Side-chain replacements in a minibinder against a ChsH2 zinc ribbon protein

The target, a ChsH2 rubredoxin-like zinc ribbon domain-containing protein from a Thorarchaeota archaeon, or possibly one domain of it: MSNIRIKASKCQECDKVIVPPRDLCPYCRHKSTGTNLIELRNEGEVLSFTELHKPPEGFNSPLKMALVKLEYDAVVLCLGAEDFNSQVEIGSLVNLTYDSEGRVRFSLE

The starting minibinder, 76 residues long: GKLELKRYEKFDKIGDSQKPKYEKKFGKEKAKLIEEMYRNLAANPNLGFESMKSITFPFPHKGKTAEVELPLPKLN

This is the structural model for those sequences.
């Protein structure tokens, strides 16, 4: 059974990998170089972690967030899985999934 | 499109204004994480943070953890 794949784009100019996929690269935004759609493995490593105690409307408090490094050195800002209760730290190995709103969420591997 | 580029420009302006301060205080490695956060927020409007003024982000500093407030642009 295949693992979930993370949709991304790769910038044709700077080779950065962007999640979610975008037609305009946020790293070289004004170059109009285009991007290619690719898929990434959903396994990643936590680079930094925080909790928002006053999150936007529609989220439970606290809202867990992490910067996660994926395949090709993509760096993705993810939310914690909605049932996530575990402690996470820098270096934690995580798996990414999509929630019902299409947001990328992390949980411990 | 034009709205996406305008969004990127707003995040670039704030990120660029903050980068020298965090490079000086935390070094280039941690400042790259701040840059990645701003790029991700710019690229992902689906996160739903448009009404927020800032995000507090923890940084290791001198053997302690400092909470650093990262300002966000107005997106109206």
């Amino acid at each position: 059974m295949s693992n979930i794949r993370i949709k991304a784009s790769k910038c044709q100019e700077c080779d950065k990998v962007i999640v979610p996929p975008r037609d305009l690269c946020p790293y070289c935004r004004h170059k109009s170089t285009g991007t290619n759609l690719i898929e990434l493995r959903n396994e990643g490593e936590v680079l930094s972690f925080t909790e928002l105690h006053k999150p936007p409307e529609g989220f439970n408090s606290p809202l867990k967030m992490a910067l996660v490094k994926l395949e090709y050195d993509a760096v993705v800002l993810c939310l914690g899985a909605e049932d996530f209760n575990s402690q996470v730290e820098i270096g934690s190995l995580v798996n990414l999934t999509y929630d019902s709103e299409g947001r990328v969420r992390f949980s411990l591997e | 499109g034009k709205l996406e580029l305008k969004r990127y420009e707003k995040f670039d302006k704030i990120g660029d204004s903050q980068k020298p301060k965090y490079e000086k205080k935390f070094g280039k490695e941690k400042a790259k994480l701040i840059e990645e956060m701003y790029r991700n927020l710019a690229a992902n409007p689906n996160l739903g943070f448009e009404s927020m003024k800032s995000i507090t982000f923890p940084f290791p500093h001198k053997g302690k953890t400092a909470e650093v407030e990262l300002p966000l642009p107005k997106l109206n």

The site combined a target loop running from Arg22 to Arg29 with a sheet bearing Leu47 to Leu52, Leu67 and Val75 to Leu79. The binder's first helix lay against the loop, its second bridged loop and sheet, and a further loop and strand continued across the sheet. Nothing was tested at the bench; all structures and binding outcomes were computed. Each design was built from, and compared with, the best so far, called the parent.

The first design was E4M+A43Y. Glu4, in the first helix, had formed a salt bridge with target Arg22 and touched Leu24; Ala43, in the second, had met Arg22 and Pro26. In silico, affinity declined relative to the parent. Met4 found no stable partner, while Tyr43 reached target Ile18 and the Leu24 backbone, displacing the hydrogen bond from binder Tyr8. Crowding may have contributed.

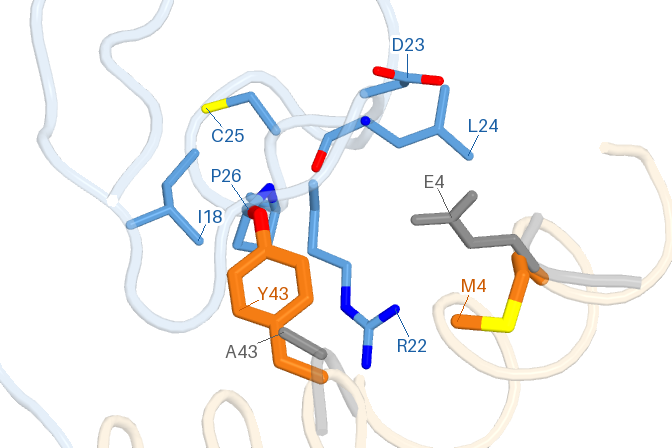
E4M+A43Y near target Arg22, Leu24 and Pro26, with old side chains gray, new ones orange and target residues blue. These views use one predicted model apiece and draw its polar contacts as dashes; only those that persist from model to model count as bonds in the text.

L47H changed a binder loop leucine that had rested on target Leu77 and Leu79. The predicted consequence was weaker binding. His47 only grazed target Phe59 and Arg103, so a polar ring was probably a poor substitute on that hydrophobic patch.

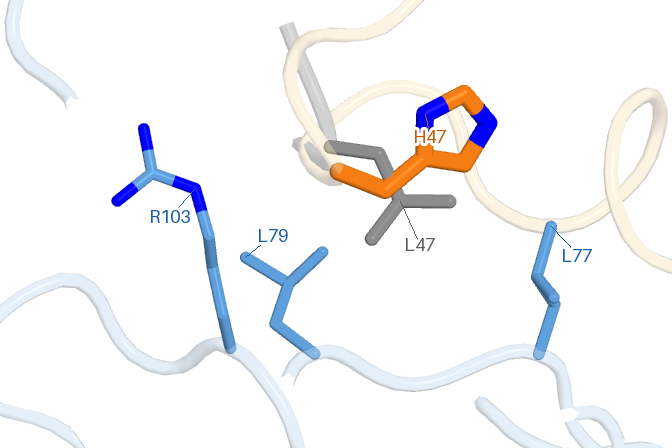
L47H with target Leu77, Leu79 and Arg103.

N44L+M52V altered the same loop, where Asn44 had touched target Pro20 and Met52 had covered target Leu52 and Pro56. The modelled comparison strongly favored the parent. Leu44 made only glancing contacts, Val52 kept just Pro56, and the first helix loosened from target Leu24. Valine may have lacked reach, though either replacement could have been responsible.

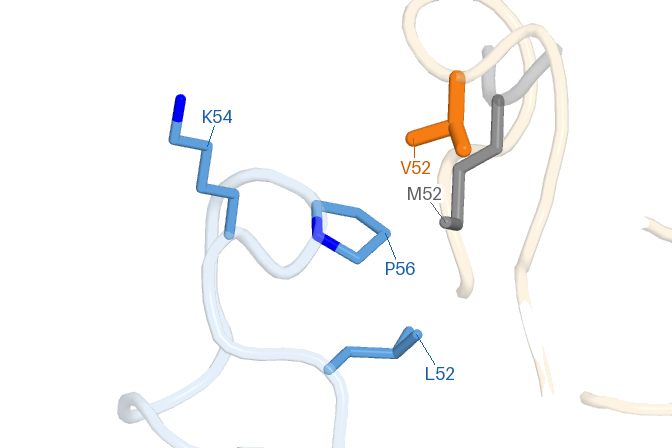
M52V with target Leu52, Lys54 and Pro56.

In E36A+P45E, the second helix's Glu36 had hydrogen-bonded to target Tyr27 and touched Val75, while Pro45 in the loop had skimmed Arg22. Computed affinity fell below the parent's. Ala36 retained only target Val75, and Glu45 gained a salt bridge to target Arg22, which apparently could not offset losing Tyr27 or the proline's rigidity.

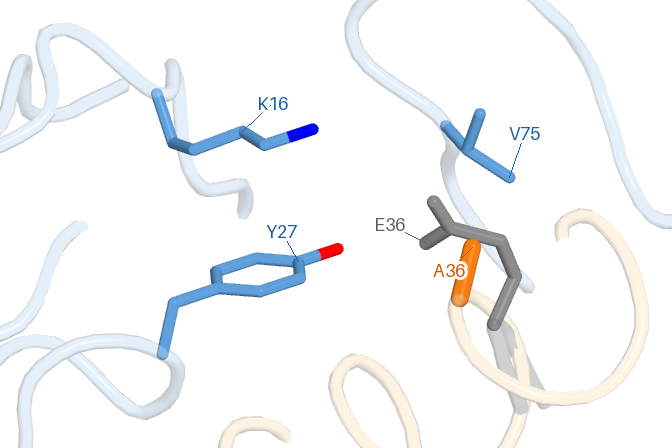
E36A with target Lys16, Tyr27 and Val75.

N40H+M52L revisited Met52, over target Leu52 and Pro56, and changed Asn40, which had hydrogen-bonded from the second helix to the backbone of target Val75 and Leu77. Binding was predicted to worsen sharply. His40 kept the bond to Val75 but not Leu77, and binder Leu52 hardly reached the target. An amide can donate and accept along a strand edge, a geometry histidine probably could not match.

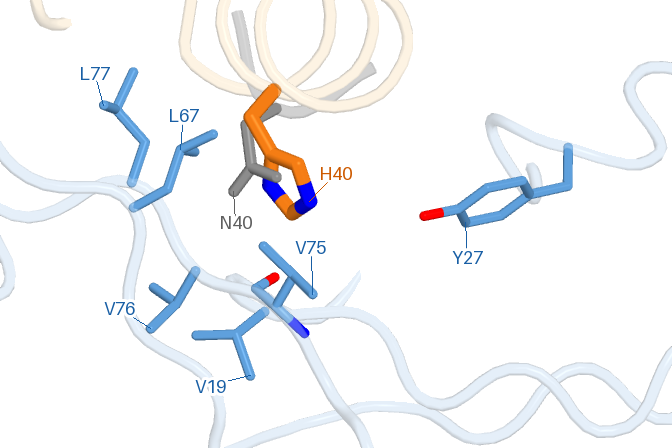
N40H with target Val75, Val76 and Leu77.

A43S+F57Y involved Ala43, beside target Arg22 and Pro26, and the binder strand's Phe57, which had lain on target Ser48, Thr50 and Leu67. Against the parent, predicted binding was a tie. Ser43 kept Pro26 but lost the backbone bond to Arg22; Tyr57 left Leu67 but hydrogen-bonded to Ser48. Preserving approximate size and shape seemed sufficient.

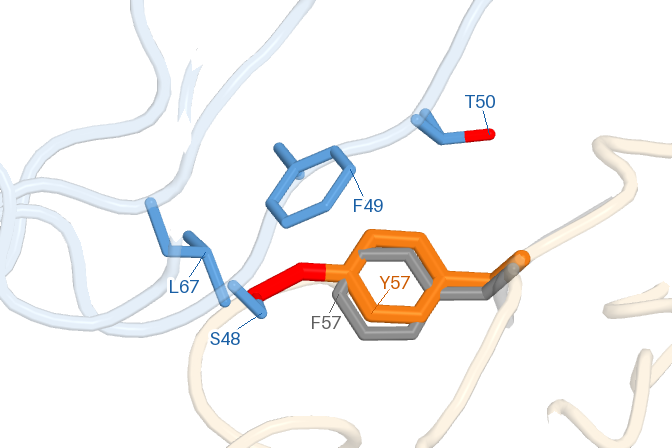
F57Y with target Ser48, Thr50 and Leu67.

L33A+N40D changed the second helix at Leu33, which had touched target Leu47, and at Asn40, bonded to the backbone of target Val75 and Leu77. In silico, affinity dropped far below the parent's. Ala33 lost contact, and Asp40 abandoned the backbone for target Tyr27, which binder Glu36 released. A carboxylate cannot donate to a backbone carbonyl, a likely part of the cost.

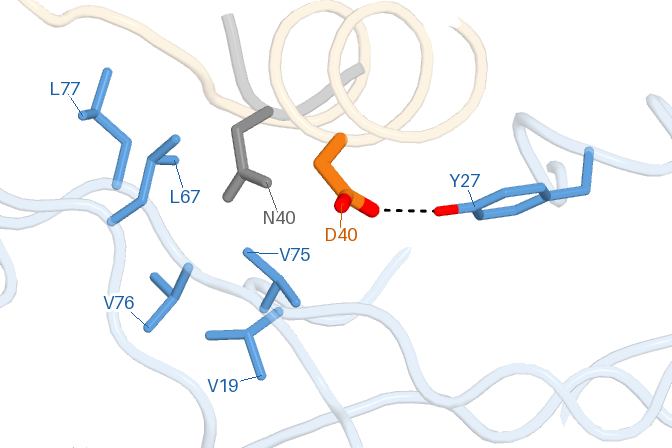
N40D with target Tyr27, Val75 and Leu77.

R39Q+N40H again replaced that backbone-bonded asparagine, together with neighboring Arg39, which had lain on target Pro26 and Tyr27 near the like-charged Arg29. The modelled result was much weaker binding. Gln39 kept the packing without the repulsion, but His40 again lost target Leu77 and took over Tyr27 from binder Glu36. The recurring pattern implicated position 40.

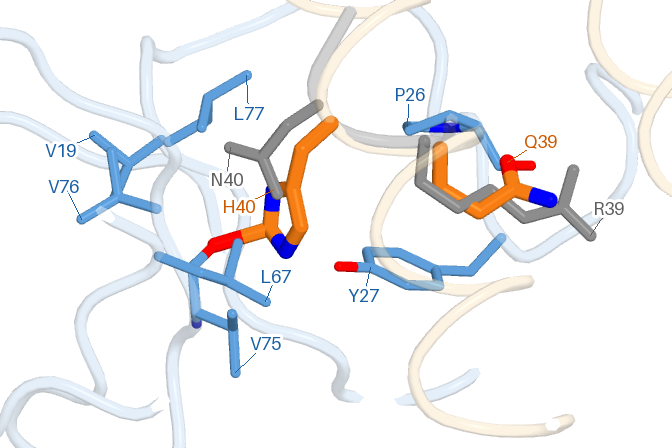
R39Q+N40H with target Pro26, Tyr27, Val75 and Leu77.

R39K+F59V paired a replacement of Arg39, on target Pro26 and Tyr27, with one of the binder strand's Phe59, which had no lasting target contact. The predicted advantage went to the variant, which became the parent. Lys39 kept the packing and added a hydrogen bond to the Pro26 backbone, although it remained near Arg29. That bond plausibly helped, but Val59, still out of contact, could have acted through the fold.

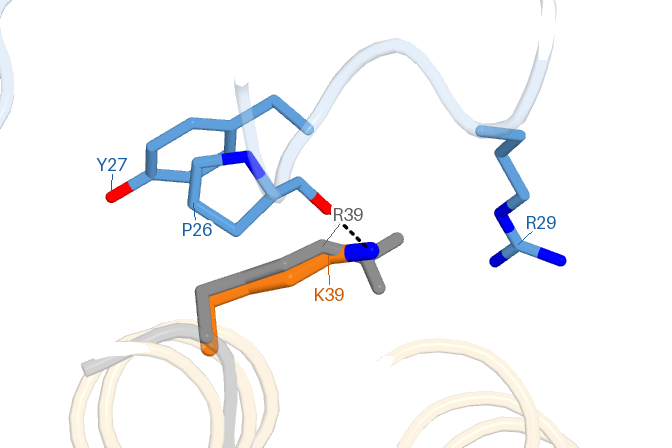
R39K with target Pro26, Tyr27 and Arg29.

E4R+Y8F returned to the first helix. Glu4 had paired with target Arg22, and Tyr8 had bonded to the Leu24 backbone while covering Leu24 to Pro26. Computed affinity declined steeply. Arg4 made no persistent contact, and Phe8 touched only Pro26. Losing the hydroxyl and placing a positive charge near target Arg22 could both have loosened the helix.

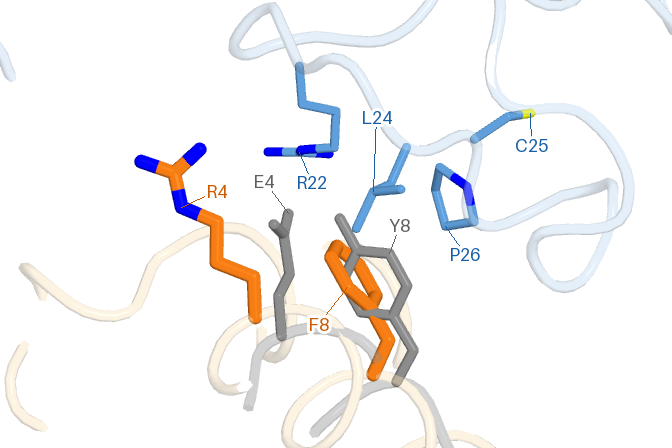
E4R+Y8F with target Arg22, Leu24, Cys25 and Pro26.

E4L+E36Y replaced Glu4, the partner of target Arg22, and Glu36, the partner of target Tyr27. Binding was predicted to suffer greatly. The model could not place this binder reliably, so there were no contacts to interpret. Removing acids from beside a basic target loop was one possible cause.

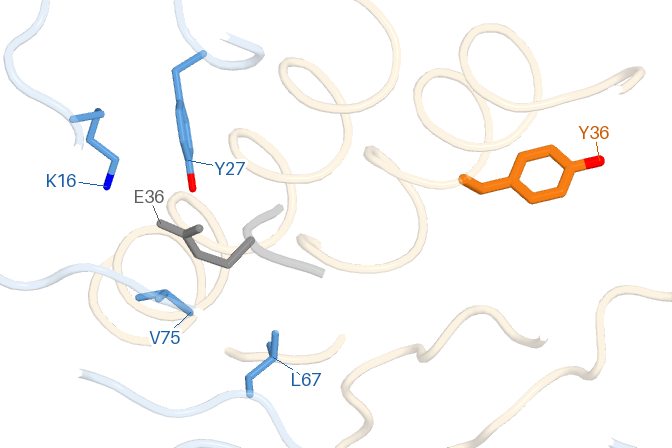
E36Y laid onto the parent's pose, with target Lys16, Tyr27, Leu67 and Val75.

In E36V+K39F, Glu36 had hydrogen-bonded to target Tyr27 and Lys39 to the Pro26 backbone. The computed comparison went heavily to the parent. Val36 touched target Leu67 instead, Phe39 packed on Pro26 and Tyr27 without bonding, and binder Tyr8 lost its bond to target Leu24. Hydrophobic contact apparently could not replace these polar links.

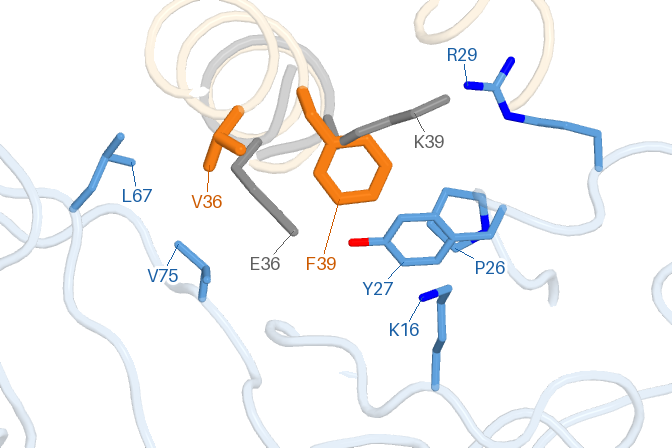
E36V+K39F with target Pro26, Tyr27, Leu67 and Val75.

P58M changed a proline in the binder's strand that had rested on target Phe49 and Thr50. In silico, affinity improved, and this design became the parent. Met58 packed on Phe49 and made backbone hydrogen bonds with Ser48 and Phe49. Proline lacks a backbone NH, so replacing it probably let the strands pair more fully. The gain came even though binder Glu4 lost its salt bridge.

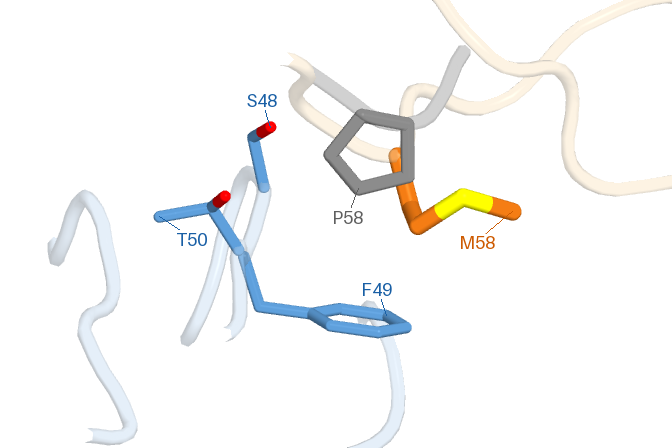
P58M with target Ser48, Phe49 and Thr50.

L33K+F57L altered Leu33, on target Leu47, and Phe57, now on target Phe49, Thr50 and Leu77. The predicted effect was a large loss of binding. Lys33 bonded to the backbone of target Leu47, but Leu57 only brushed the sheet, and binder Met58 lost its bond to target Ser48. A flat ring may have been needed at 57, though losing Leu33 could also have mattered.

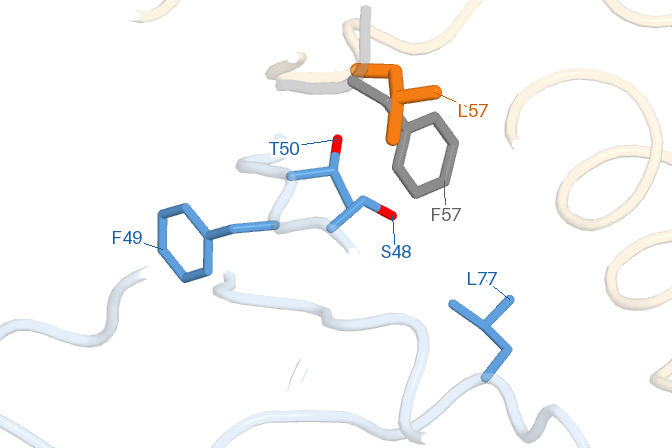
F57L with target Ser48, Phe49, Thr50 and Leu77.

E9H+F57H replaced that same sheet-facing phenylalanine and the first helix's Glu9, which had grazed target His30. In the model, variant and parent bound about equally. His9 remained peripheral, while His57 packed on target Ser48 and Phe49 and hydrogen-bonded to Ser48, Thr50 and the Phe49 backbone. Like tyrosine, it suggested that this partly polar surface accepted various aromatic rings.

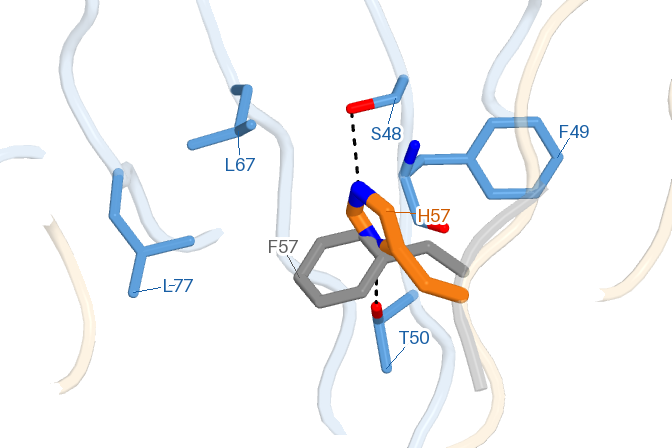
F57H with target Ser48, Phe49 and Thr50.

G15F+F49L changed Gly15, a first-helix residue without steady target contact, and the binder loop's Phe49, by now only skimming target Met65 and Leu77. Computed affinity rose, making this design the parent. Leu49 settled on target Pro56, and binder Glu9 gained a salt bridge to target Arg29. Phe15 stayed off the interface but may have stiffened the helix; the contributions could not be separated.

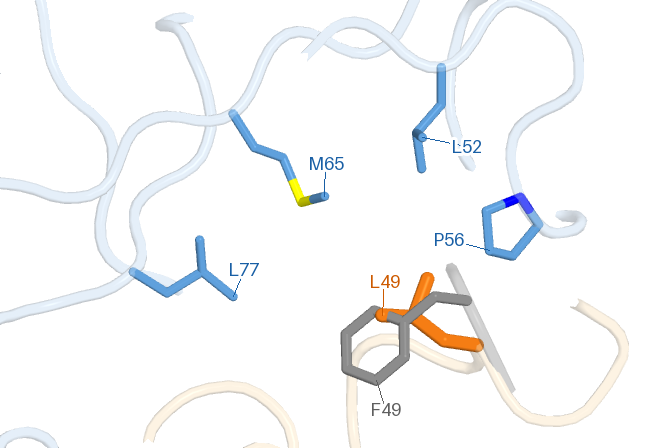
F49L with target Leu52, Pro56, Met65 and Leu77.

E9Q+M37I replaced Glu9, now paired with target Arg29, and the second helix's Met37, in marginal contact with target Ser48 and Leu67. Predicted binding held level. Gln9 lost contact and Ile37 stayed marginal, but binder Asp16 and Glu35 formed salt bridges with target Arg29, perhaps compensating.

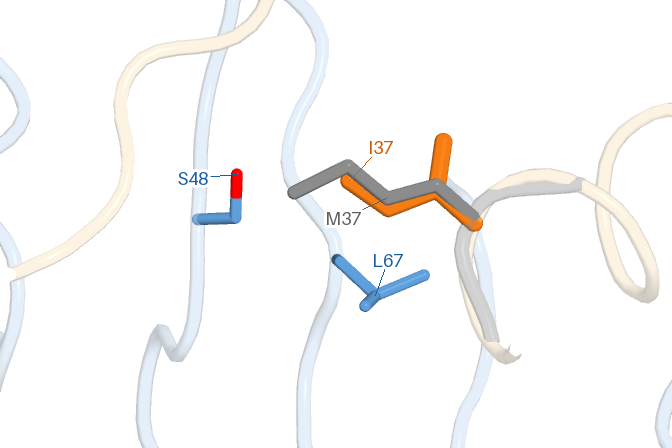
M37I with target Ser48 and Leu67.

The best design carried G15F+R39K+F49L+P58M+F59V and was predicted to bind far better than the start, with a confidently modelled interface. Its sequence: GKLELKRYEKFDKIFDSQKPKYEKKFGKEKAKLIEEMYKNLAANPNLGLESMKSITFMVPHKGKTAEVELPLPKLN

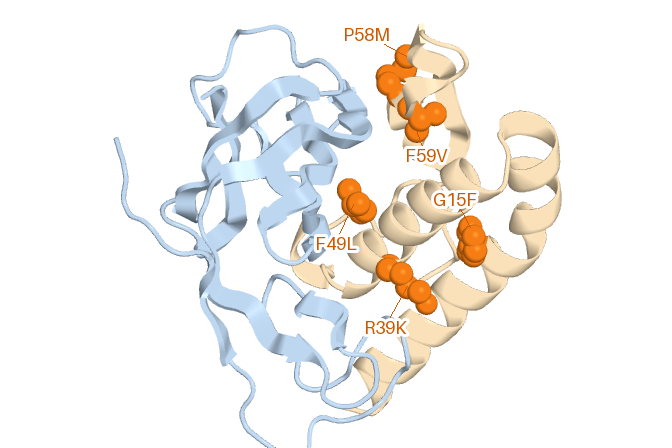
The final complex, with the target pale blue, the binder pale orange and side chains differing from the start as orange spheres.

The predictions favored a binder that satisfied this target's exposed backbone. That meant Asn40 against target Val75 and Leu77, Tyr8 against target Leu24, Lys39 against target Pro26, and a strand paired with target Ser48 to Thr50, with methionine preferred to proline at 58. They also favored Glu36 beside target Tyr27 and an acid within reach of target Arg29, though its exact position seemed flexible.

Around those bonds, the preferred binder had Leu47 on target Leu77 and Leu79, an aromatic ring at 57, a small residue at 43, and Leu33, Leu49 and Met52 for hydrophobic packing. The predictions argued against histidine at 47, histidine or aspartate at 40, and trading the polar groups at 4, 8, 36 or 39 for hydrophobic ones. Only the preferences at 47 and 58 rested on single replacements; the rest were inferred from pairs and their contacts.